Biochemist: What is the target, and where is its site?

Structural biologist: It is acylphosphatase from Chloroflexus aurantiacus, and the site spans a helix, a strand and a loop. All structures and binding effects here come from computation, not measurement.

Biochemist: The target sequence is: MDLVRAHVFISGRVQGVSFRAYTRDRAREAQVKGWVRNLSDGRVEAVFEGTRPAVQKLISWCYSGPSQAQVERVEVHWEEPTGKEGIFTIVW

The starting binder, a nanobody, is: EVQLVESGGGLVQPGRSLTLSCAASGFTVSDYIMGWYRQAPGKQRELVAAIYDGGTYPIDSVRGRFTISRDNAKNSIYLQMNSLRPEDTALYYCARMGLSLSSTDGEMYWGQGTQVTVSS

The predicted pose of the binder on its target:
């Protein structure tokens, strides 16, 4: 089973709408490792590391986000998996 | 050049079905996360369903009624819409979202949209 890693940047009305908390909860439900944070330029940044179906499902959710979010752009950068990410957390 | 051409919209009564089609050119649909979005009057554009390698993601409001699918031989995606409701009235867009397994530029591409109107 292949491990994949996605480095994701989410643009739009994505801060102040609980995006990070929903992402953490969804990632933990899917057993996806990594982290999520707000960037000072208004974007949300995340790293997802897990099975390909789980990571792709989580990325697909990121295009929708929480009900109050307005996602305008999702940049996905596929990277070599590290195998070193812990339980999904919010970082600052 | 990337093109997405939607078709299949129309005026239908509540409870009826429609199938939307999206023909893609300039790229291979199986290389990307693809989706359908809709924009109702006075509302923001919202994701309806996405398809990716290994599965689909319909949003909660359409789960069990709408099914996204892909035909790689025709380089097309579809949205089967069953049990249509007036709140499903919107302009429906096909979208190329992001690459499935390689580096992406993050840019989304949209078609022109096909109108679905659910009214008695």
């Amino acid at each position: 089973m292949d491990l994949v890693r996605a480095h994701v940047f989410i643009s739009g009305r994505v801060q102040g709408v609980s995006f990070r908390a929903y992402t953490r909860d969804r990632a933990r439900e899917a057993q996806v490792k990594g982290w999520v944070r707000n960037l000072s330029d208004g974007r949300v940044e995340a790293v997802f590391e897990g099975t390909r179906p789980a990571v792709q499902k989580l990325i697909s959710w990121c295009y929708s986000g929480p009900s109050q979010a307005q996602v305008e752009r999702v940049e996905v950068h596929w990277e070599e998996p590290t195998g070193k990410e812990g339980i999904f957390t919010i970082v600052w | 050049e990337v093109q997405l051409v939607e078709s299949g919209g129309g005026l239908v009564q509540p409870g009826r079905s429609l199938t939307l089609s999206c023909a893609a050119s300039g790229f291979t649909v199986s290389d990307y996360i693809m989706g359908w979005y809709r924009q109702a009057p006075g509302k923001q554009r919202e994701l309806v369903a996405a398809i990716y390698d290994g599965g689909t993601y319909p949003i909660d409001s359409v789960r069990g009624r709408f099914t996204i699918s892909r035909d790689n031989a025709k380089n097309s995606i579809y949205l089967q819409m069953n049990s249509l409701r007036p709140e499903d009235t919107a302009l429906y867009y096909c979208a190329r979202m992001g690459l499935s397994l390689s580096s992406t530029d993050g840019e989304m591409y949209w078609g022109q949209g096909t109108q679905v109107t659910v009214s008695s």

Numbering runs sequentially along each chain. What about mutating the binder's I to L at position 59, S to T at 102 and D to Y at 105?

Structural biologist: The starting design has no reliable pose to read contacts from. This variant is predicted to impair binding. It cannot be placed either, so the loss is unexplained.

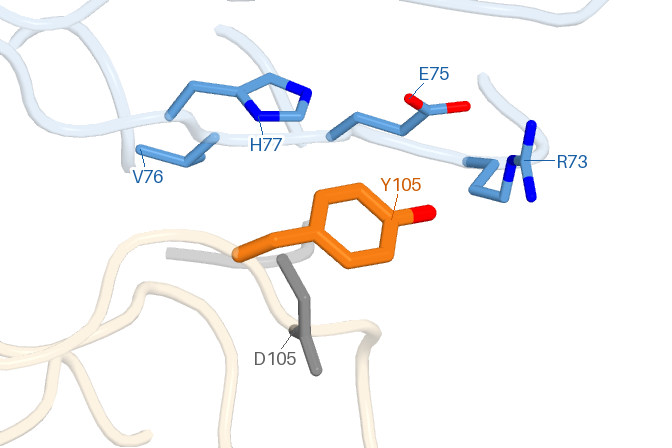
D to Y at position 105 near target R73 and E75, with the old binder overlaid on the new pose (old side chain gray, new orange, target blue). These views use one predicted model apiece and draw its polar contacts as dashes; some don't hold up in repeat predictions, and the text doesn't count them.

Biochemist: And T to G at position 104 with G to A at 106?

Structural biologist: Neither CDR3 residue has dependable contacts beforehand. The pair brings a predicted gain and becomes the parent, the design that further mutations build on. G104 makes a backbone-to-backbone hydrogen bond with target V76, and A106 grazes R73 and V74. Glycine may let the loop approach the strand, though the two effects aren't separated.

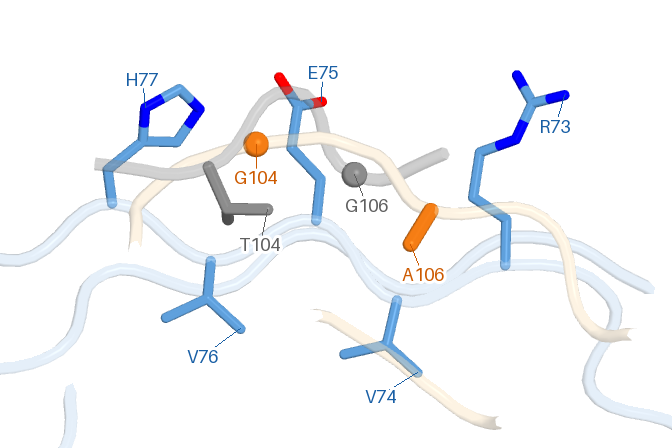
T to G at position 104 and G to A at 106, beside target R73 through H77.

Biochemist: What does G to D at position 54 do?

Structural biologist: G54, in CDR2, has no consistent target contact. Still, the predicted loss is large. The pose becomes uncertain, perhaps because the loop needs glycine's flexibility.

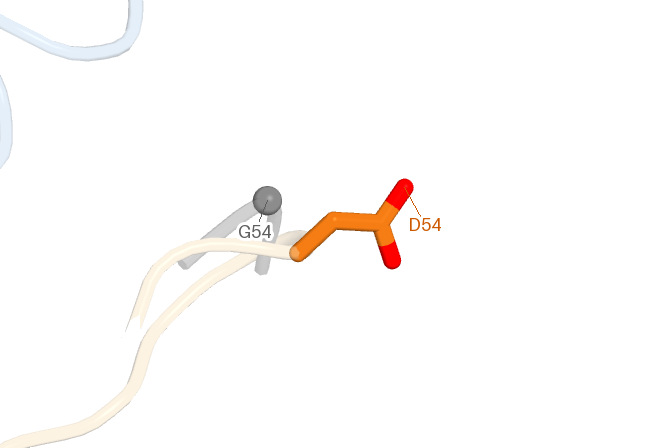
G to D at position 54, with no target residue close enough to draw.

Biochemist: And Y to F at position 52?

Structural biologist: Y52, in CDR2, rests against Q56 and K57 on the target helix. This is predicted to improve binding and is kept. F52 meets Q56, I59 and S60, so shedding the hydroxyl may suit nonpolar I59. Binder Y57 trades target W61 for P53 and Q56, and binder S100 moves its backbone hydrogen bond from Q56 to W78.

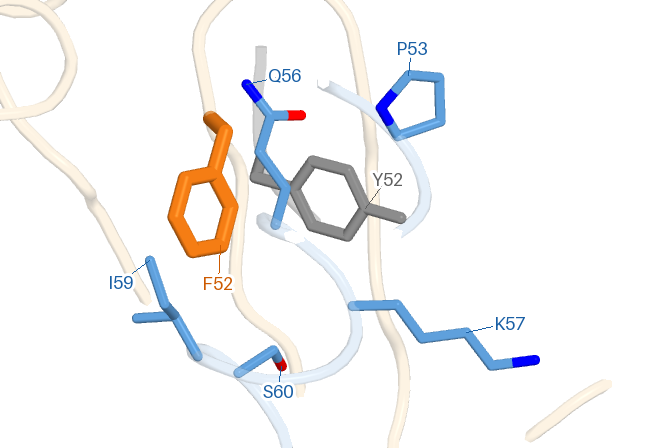
Y to F at position 52, with target Q56, K57, I59 and S60.

Biochemist: What about I to F at position 33, G to K at 55 and Y to R at 57?

Structural biologist: I33, in CDR1, grazes target I59, Y63 and V76. In CDR2, G55 brushes Q56, while Y57 hydrogen-bonds to Q56 and the P53 backbone and lies against Q56, K57 and S60. The variant is expected to be a much weaker binder. It has no clear pose; added positive charges near target K57 could contribute.

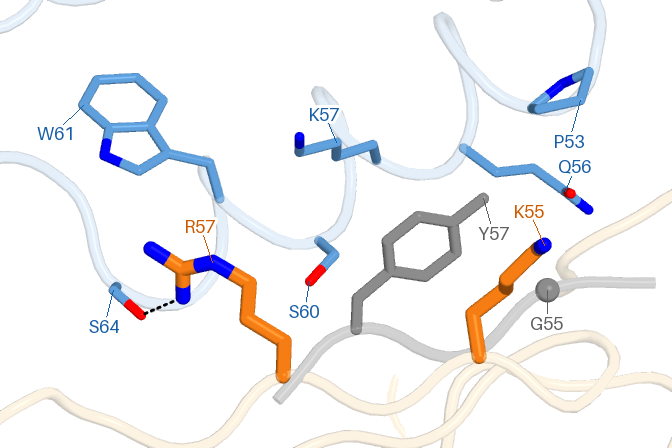
Y to R at position 57 and G to K at 55, near target P53, Q56 and K57.

Biochemist: And F to R at position 52 with L to K at 99?

Structural biologist: F52 sits against target Q56, I59 and S60, and L99, in CDR3, skims W78. A large predicted loss follows. The pose is no longer reliable, possibly because charges suit this partly nonpolar patch poorly.

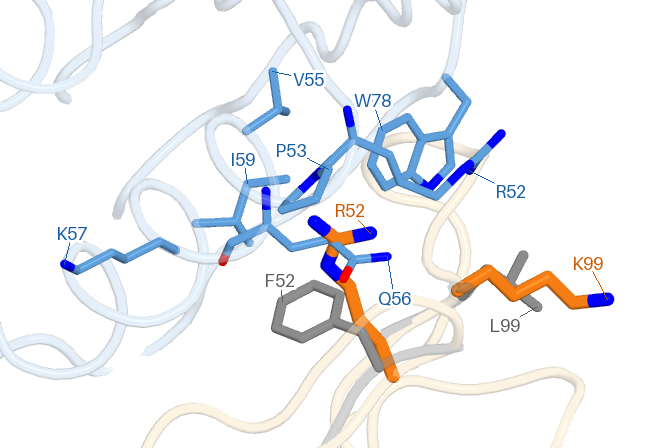
F to R at position 52 and L to K at 99, overlaid on the parent's pose near target Q56, I59 and W78.

Biochemist: And F to M at position 52 with L to T at 99?

Structural biologist: From those same contacts, this pair is predicted to improve binding and is carried forward. M52 lies against target Q56 and I59, T99 has no persistent partner, and binder A106 gains E75. Flexible, nonpolar methionine plausibly fits the helix, but either mutation could be responsible.

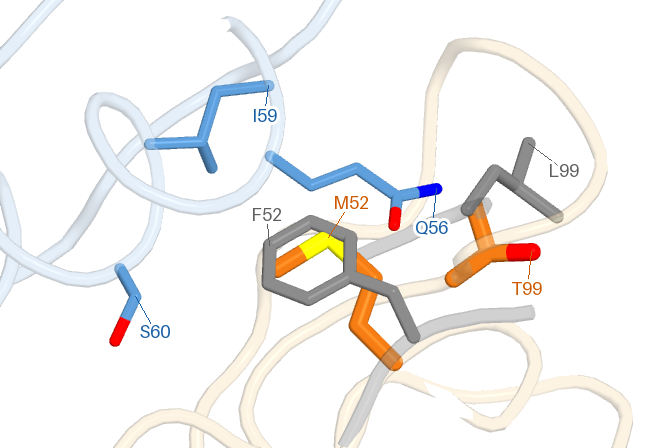
F to M at position 52 and L to T at 99, with target Q56, I59 and S60.

Biochemist: How about P to D at position 58 with S to G at 103?

Structural biologist: P58, in CDR2, has no stable contact. S103, in CDR3, leans on target H77 and hydrogen-bonds to the W78 backbone. The predicted loss is large. D58 finds no partner and G103 only brushes H77, so the missing serine bond may matter in this pose.

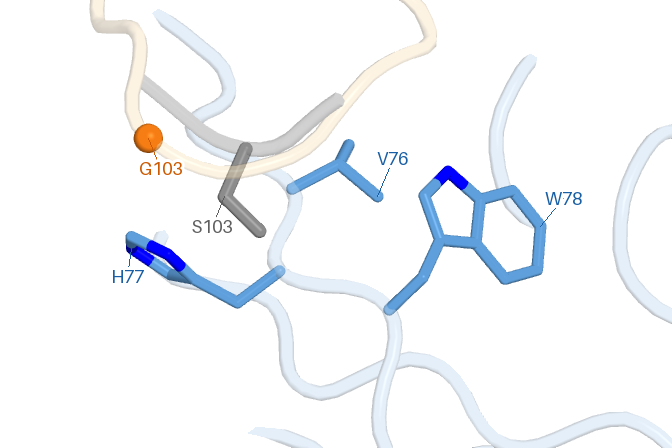
S to G at position 103, beside target V76, H77 and W78.

Biochemist: And I to L at position 33, P to D at 58 and L to I at 101?

Structural biologist: I33 rests on target Y63, while P58 and CDR3's L101 lack regular contacts. This variant is expected to be a stronger binder and becomes the parent. The pose shifts: L33 keeps Y63, D58 stays unengaged, and the I101 backbone hydrogen-bonds to W78. The backbones of binder G98 and T99 replace that of M97 in bonding to Y63. That network may explain the gain, which no single mutation can claim.

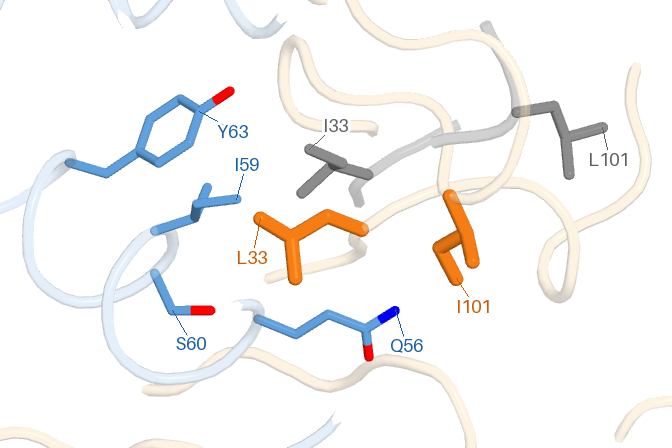
I to L at position 33 and L to I at 101, with target I59, S60 and Y63.

Biochemist: What about T to F at position 99 with G to I at 104?

Structural biologist: T99 hydrogen-bonds to target Y63 through backbone and side chain and contacts V76; G104 skims V76 and W78. The pair is predicted to impair binding sharply. F99 meets I59, V76 and W78, and I104 meets H77, apparently a poor exchange for the Y63 bonds.

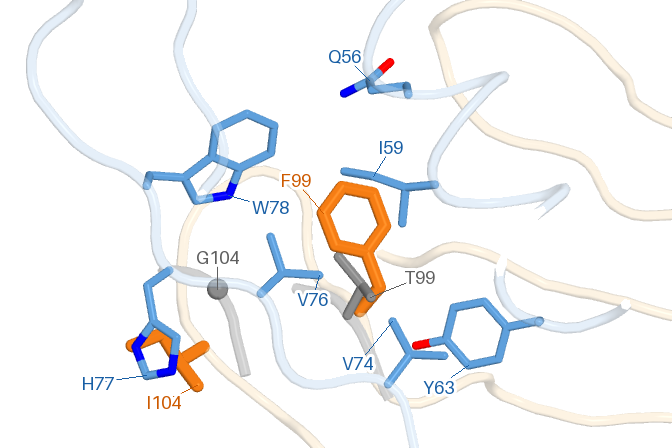
T to F at position 99 and G to I at 104, among target I59, Y63, V76 and H77.

Biochemist: And A to S at position 50 with S to V at 103?

Structural biologist: A50, in CDR2, lightly touches target S60, as S103 does W78. A much weaker binder is expected. S50 gains a hydrogen bond to S60 and V103 grazes V76, so the contacts don't explain it.

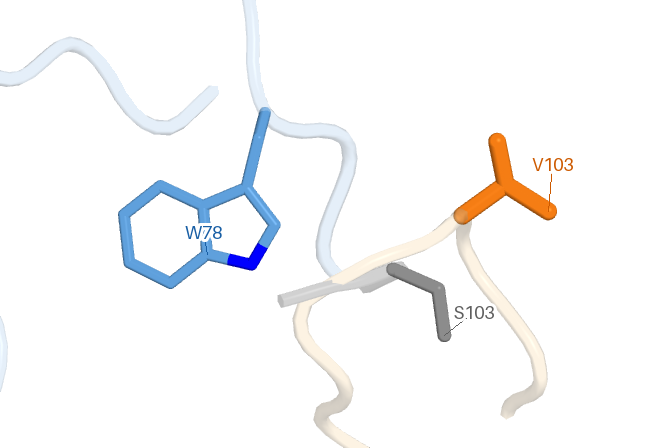
S to V at position 103, near target W78.

Biochemist: What of T to I at position 99 with D to N at 105?

Structural biologist: T99 holds target Y63 and V76. D105, in CDR3, forms a salt bridge with R73, sits against like-charged E75 and pairs backbones with V76. This gives a large predicted loss. I99 contacts I59, Y63 and V76 without hydrogen bonds, while N105 keeps E75 and V76 but loses the bridge. Either missing polar interaction could matter.

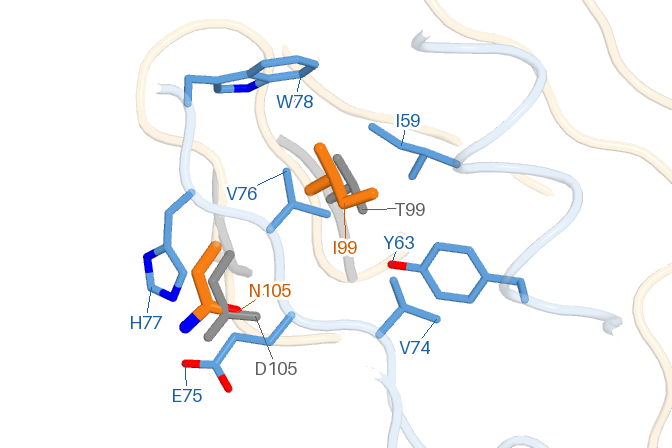
T to I at position 99 and D to N at 105, with target Y63, E75 and V76.

Biochemist: And L to Y at position 33, G to M at 98 and S to M at 100?

Structural biologist: L33 lies against target Y63, and the G98 and S100 backbones bond to Y63 and W78 respectively. These mutations are predicted to impair binding severely. No trustworthy pose remains; the larger side chains may crowd the interface.

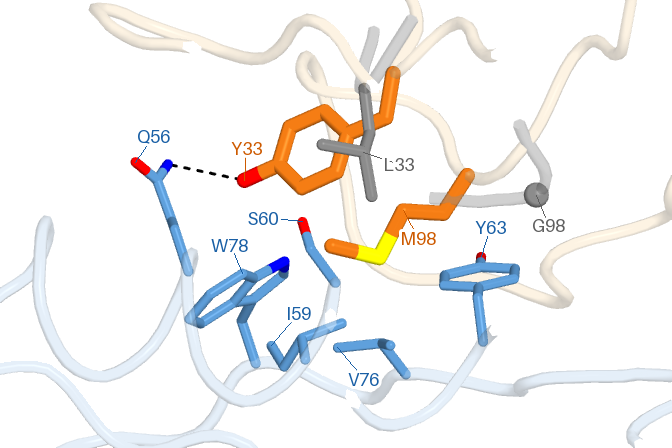
L to Y at position 33 and G to M at 98, near target I59, Y63 and W78.

Biochemist: What does G to Y at position 104 do?

Structural biologist: G104 just reaches target V76 and W78. The predicted loss is large. Y104 rests on H77, as isoleucine does, suggesting that bulk here hinders the loop's fit against the strand.

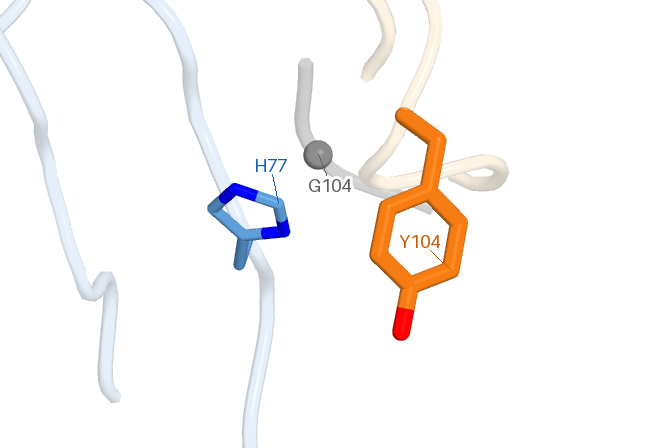
G to Y at position 104 beside target H77, with the old binder overlaid on the new pose.

Biochemist: And S to M at position 103 with M to R at 108?

Structural biologist: S103 brushes target W78, and M108, also in CDR3, brushes Y63. The variant is expected to be a weaker binder. M103 still only grazes W78, while R108 hydrogen-bonds to the E72 backbone. Losing a nonpolar neighbor for Y63 may contribute.

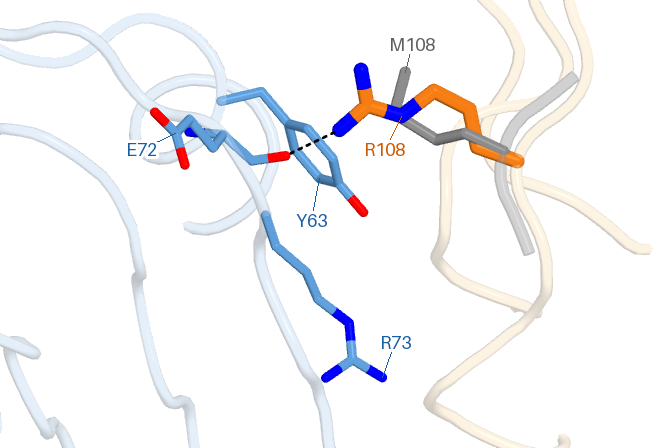
M to R at position 108, with target Y63, E72 and R73.

Biochemist: And S to G at position 103 alone?

Structural biologist: S103 has just that light contact with target W78. The mutation brings a predicted gain and is kept. G103 skims V76 and W78, perhaps letting the loop relax. In the earlier losing pair, this mutation removes a hydrogen bond; after the pose shift, serine has none to lose, which may explain the difference.

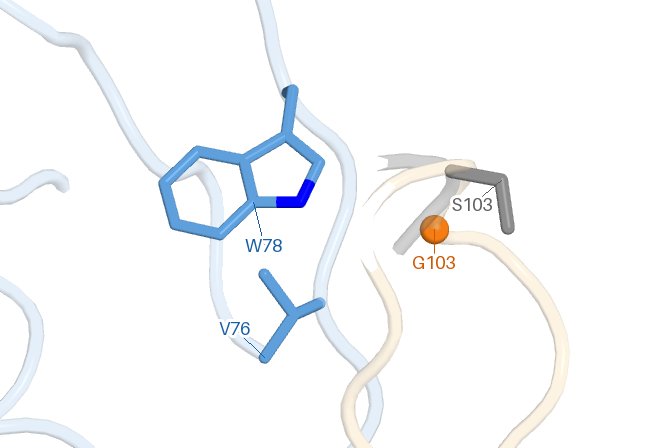
S to G at position 103, beside target V76 and W78.

Biochemist: Which design comes out best overall?

Structural biologist: That variant, which is expected to be a much stronger binder than the start and has a confidently modelled interface. Its sequence is: EVQLVESGGGLVQPGRSLTLSCAASGFTVSDYLMGWYRQAPGKQRELVAAIMDGGTYDIDSVRGRFTISRDNAKNSIYLQMNSLRPEDTALYYCARMGTSISGGDAEMYWGQGTQVTVSS

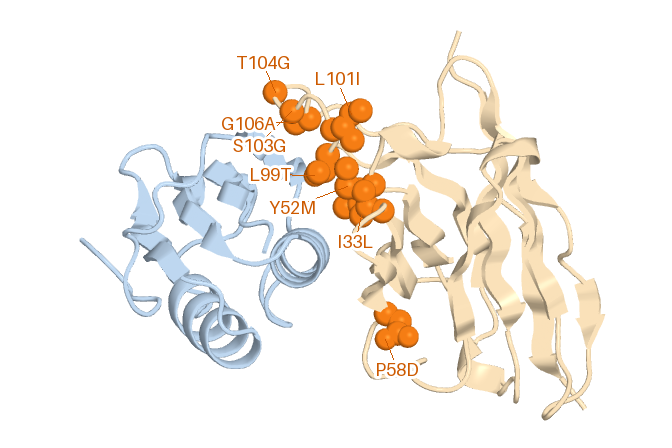
The final complex, with the target pale blue, the binder pale orange and side chains differing from the start as orange spheres.

Biochemist: So what does this target want from a binder?

Structural biologist: The predictions favor surrounding target Y63 with nonpolar L33, M97 and M108, plus hydrogen bonds from G98 and T99. Threonine at 99 offers a hydroxyl while also touching target I59 and V76. Elsewhere on the helix, they favor uncharged CDR2 residues: M52 and G54 at target Q56, and aromatic Y57 at S60 and W61.

Along the strand, they favor small binder residues and backbone hydrogen bonds: glycine at 103 and 104, G104 bonded to target V76, S100 bonded to W78, and A106 against R73 and E75. They argue against aspartate at binder position 54 and bulk at 104. Less certainly, since those mutations come in groups, they also disfavor positive charge at 52, 55, 57, 99 or 108, crowding around target Y63, and replacing T99 with a purely nonpolar side chain.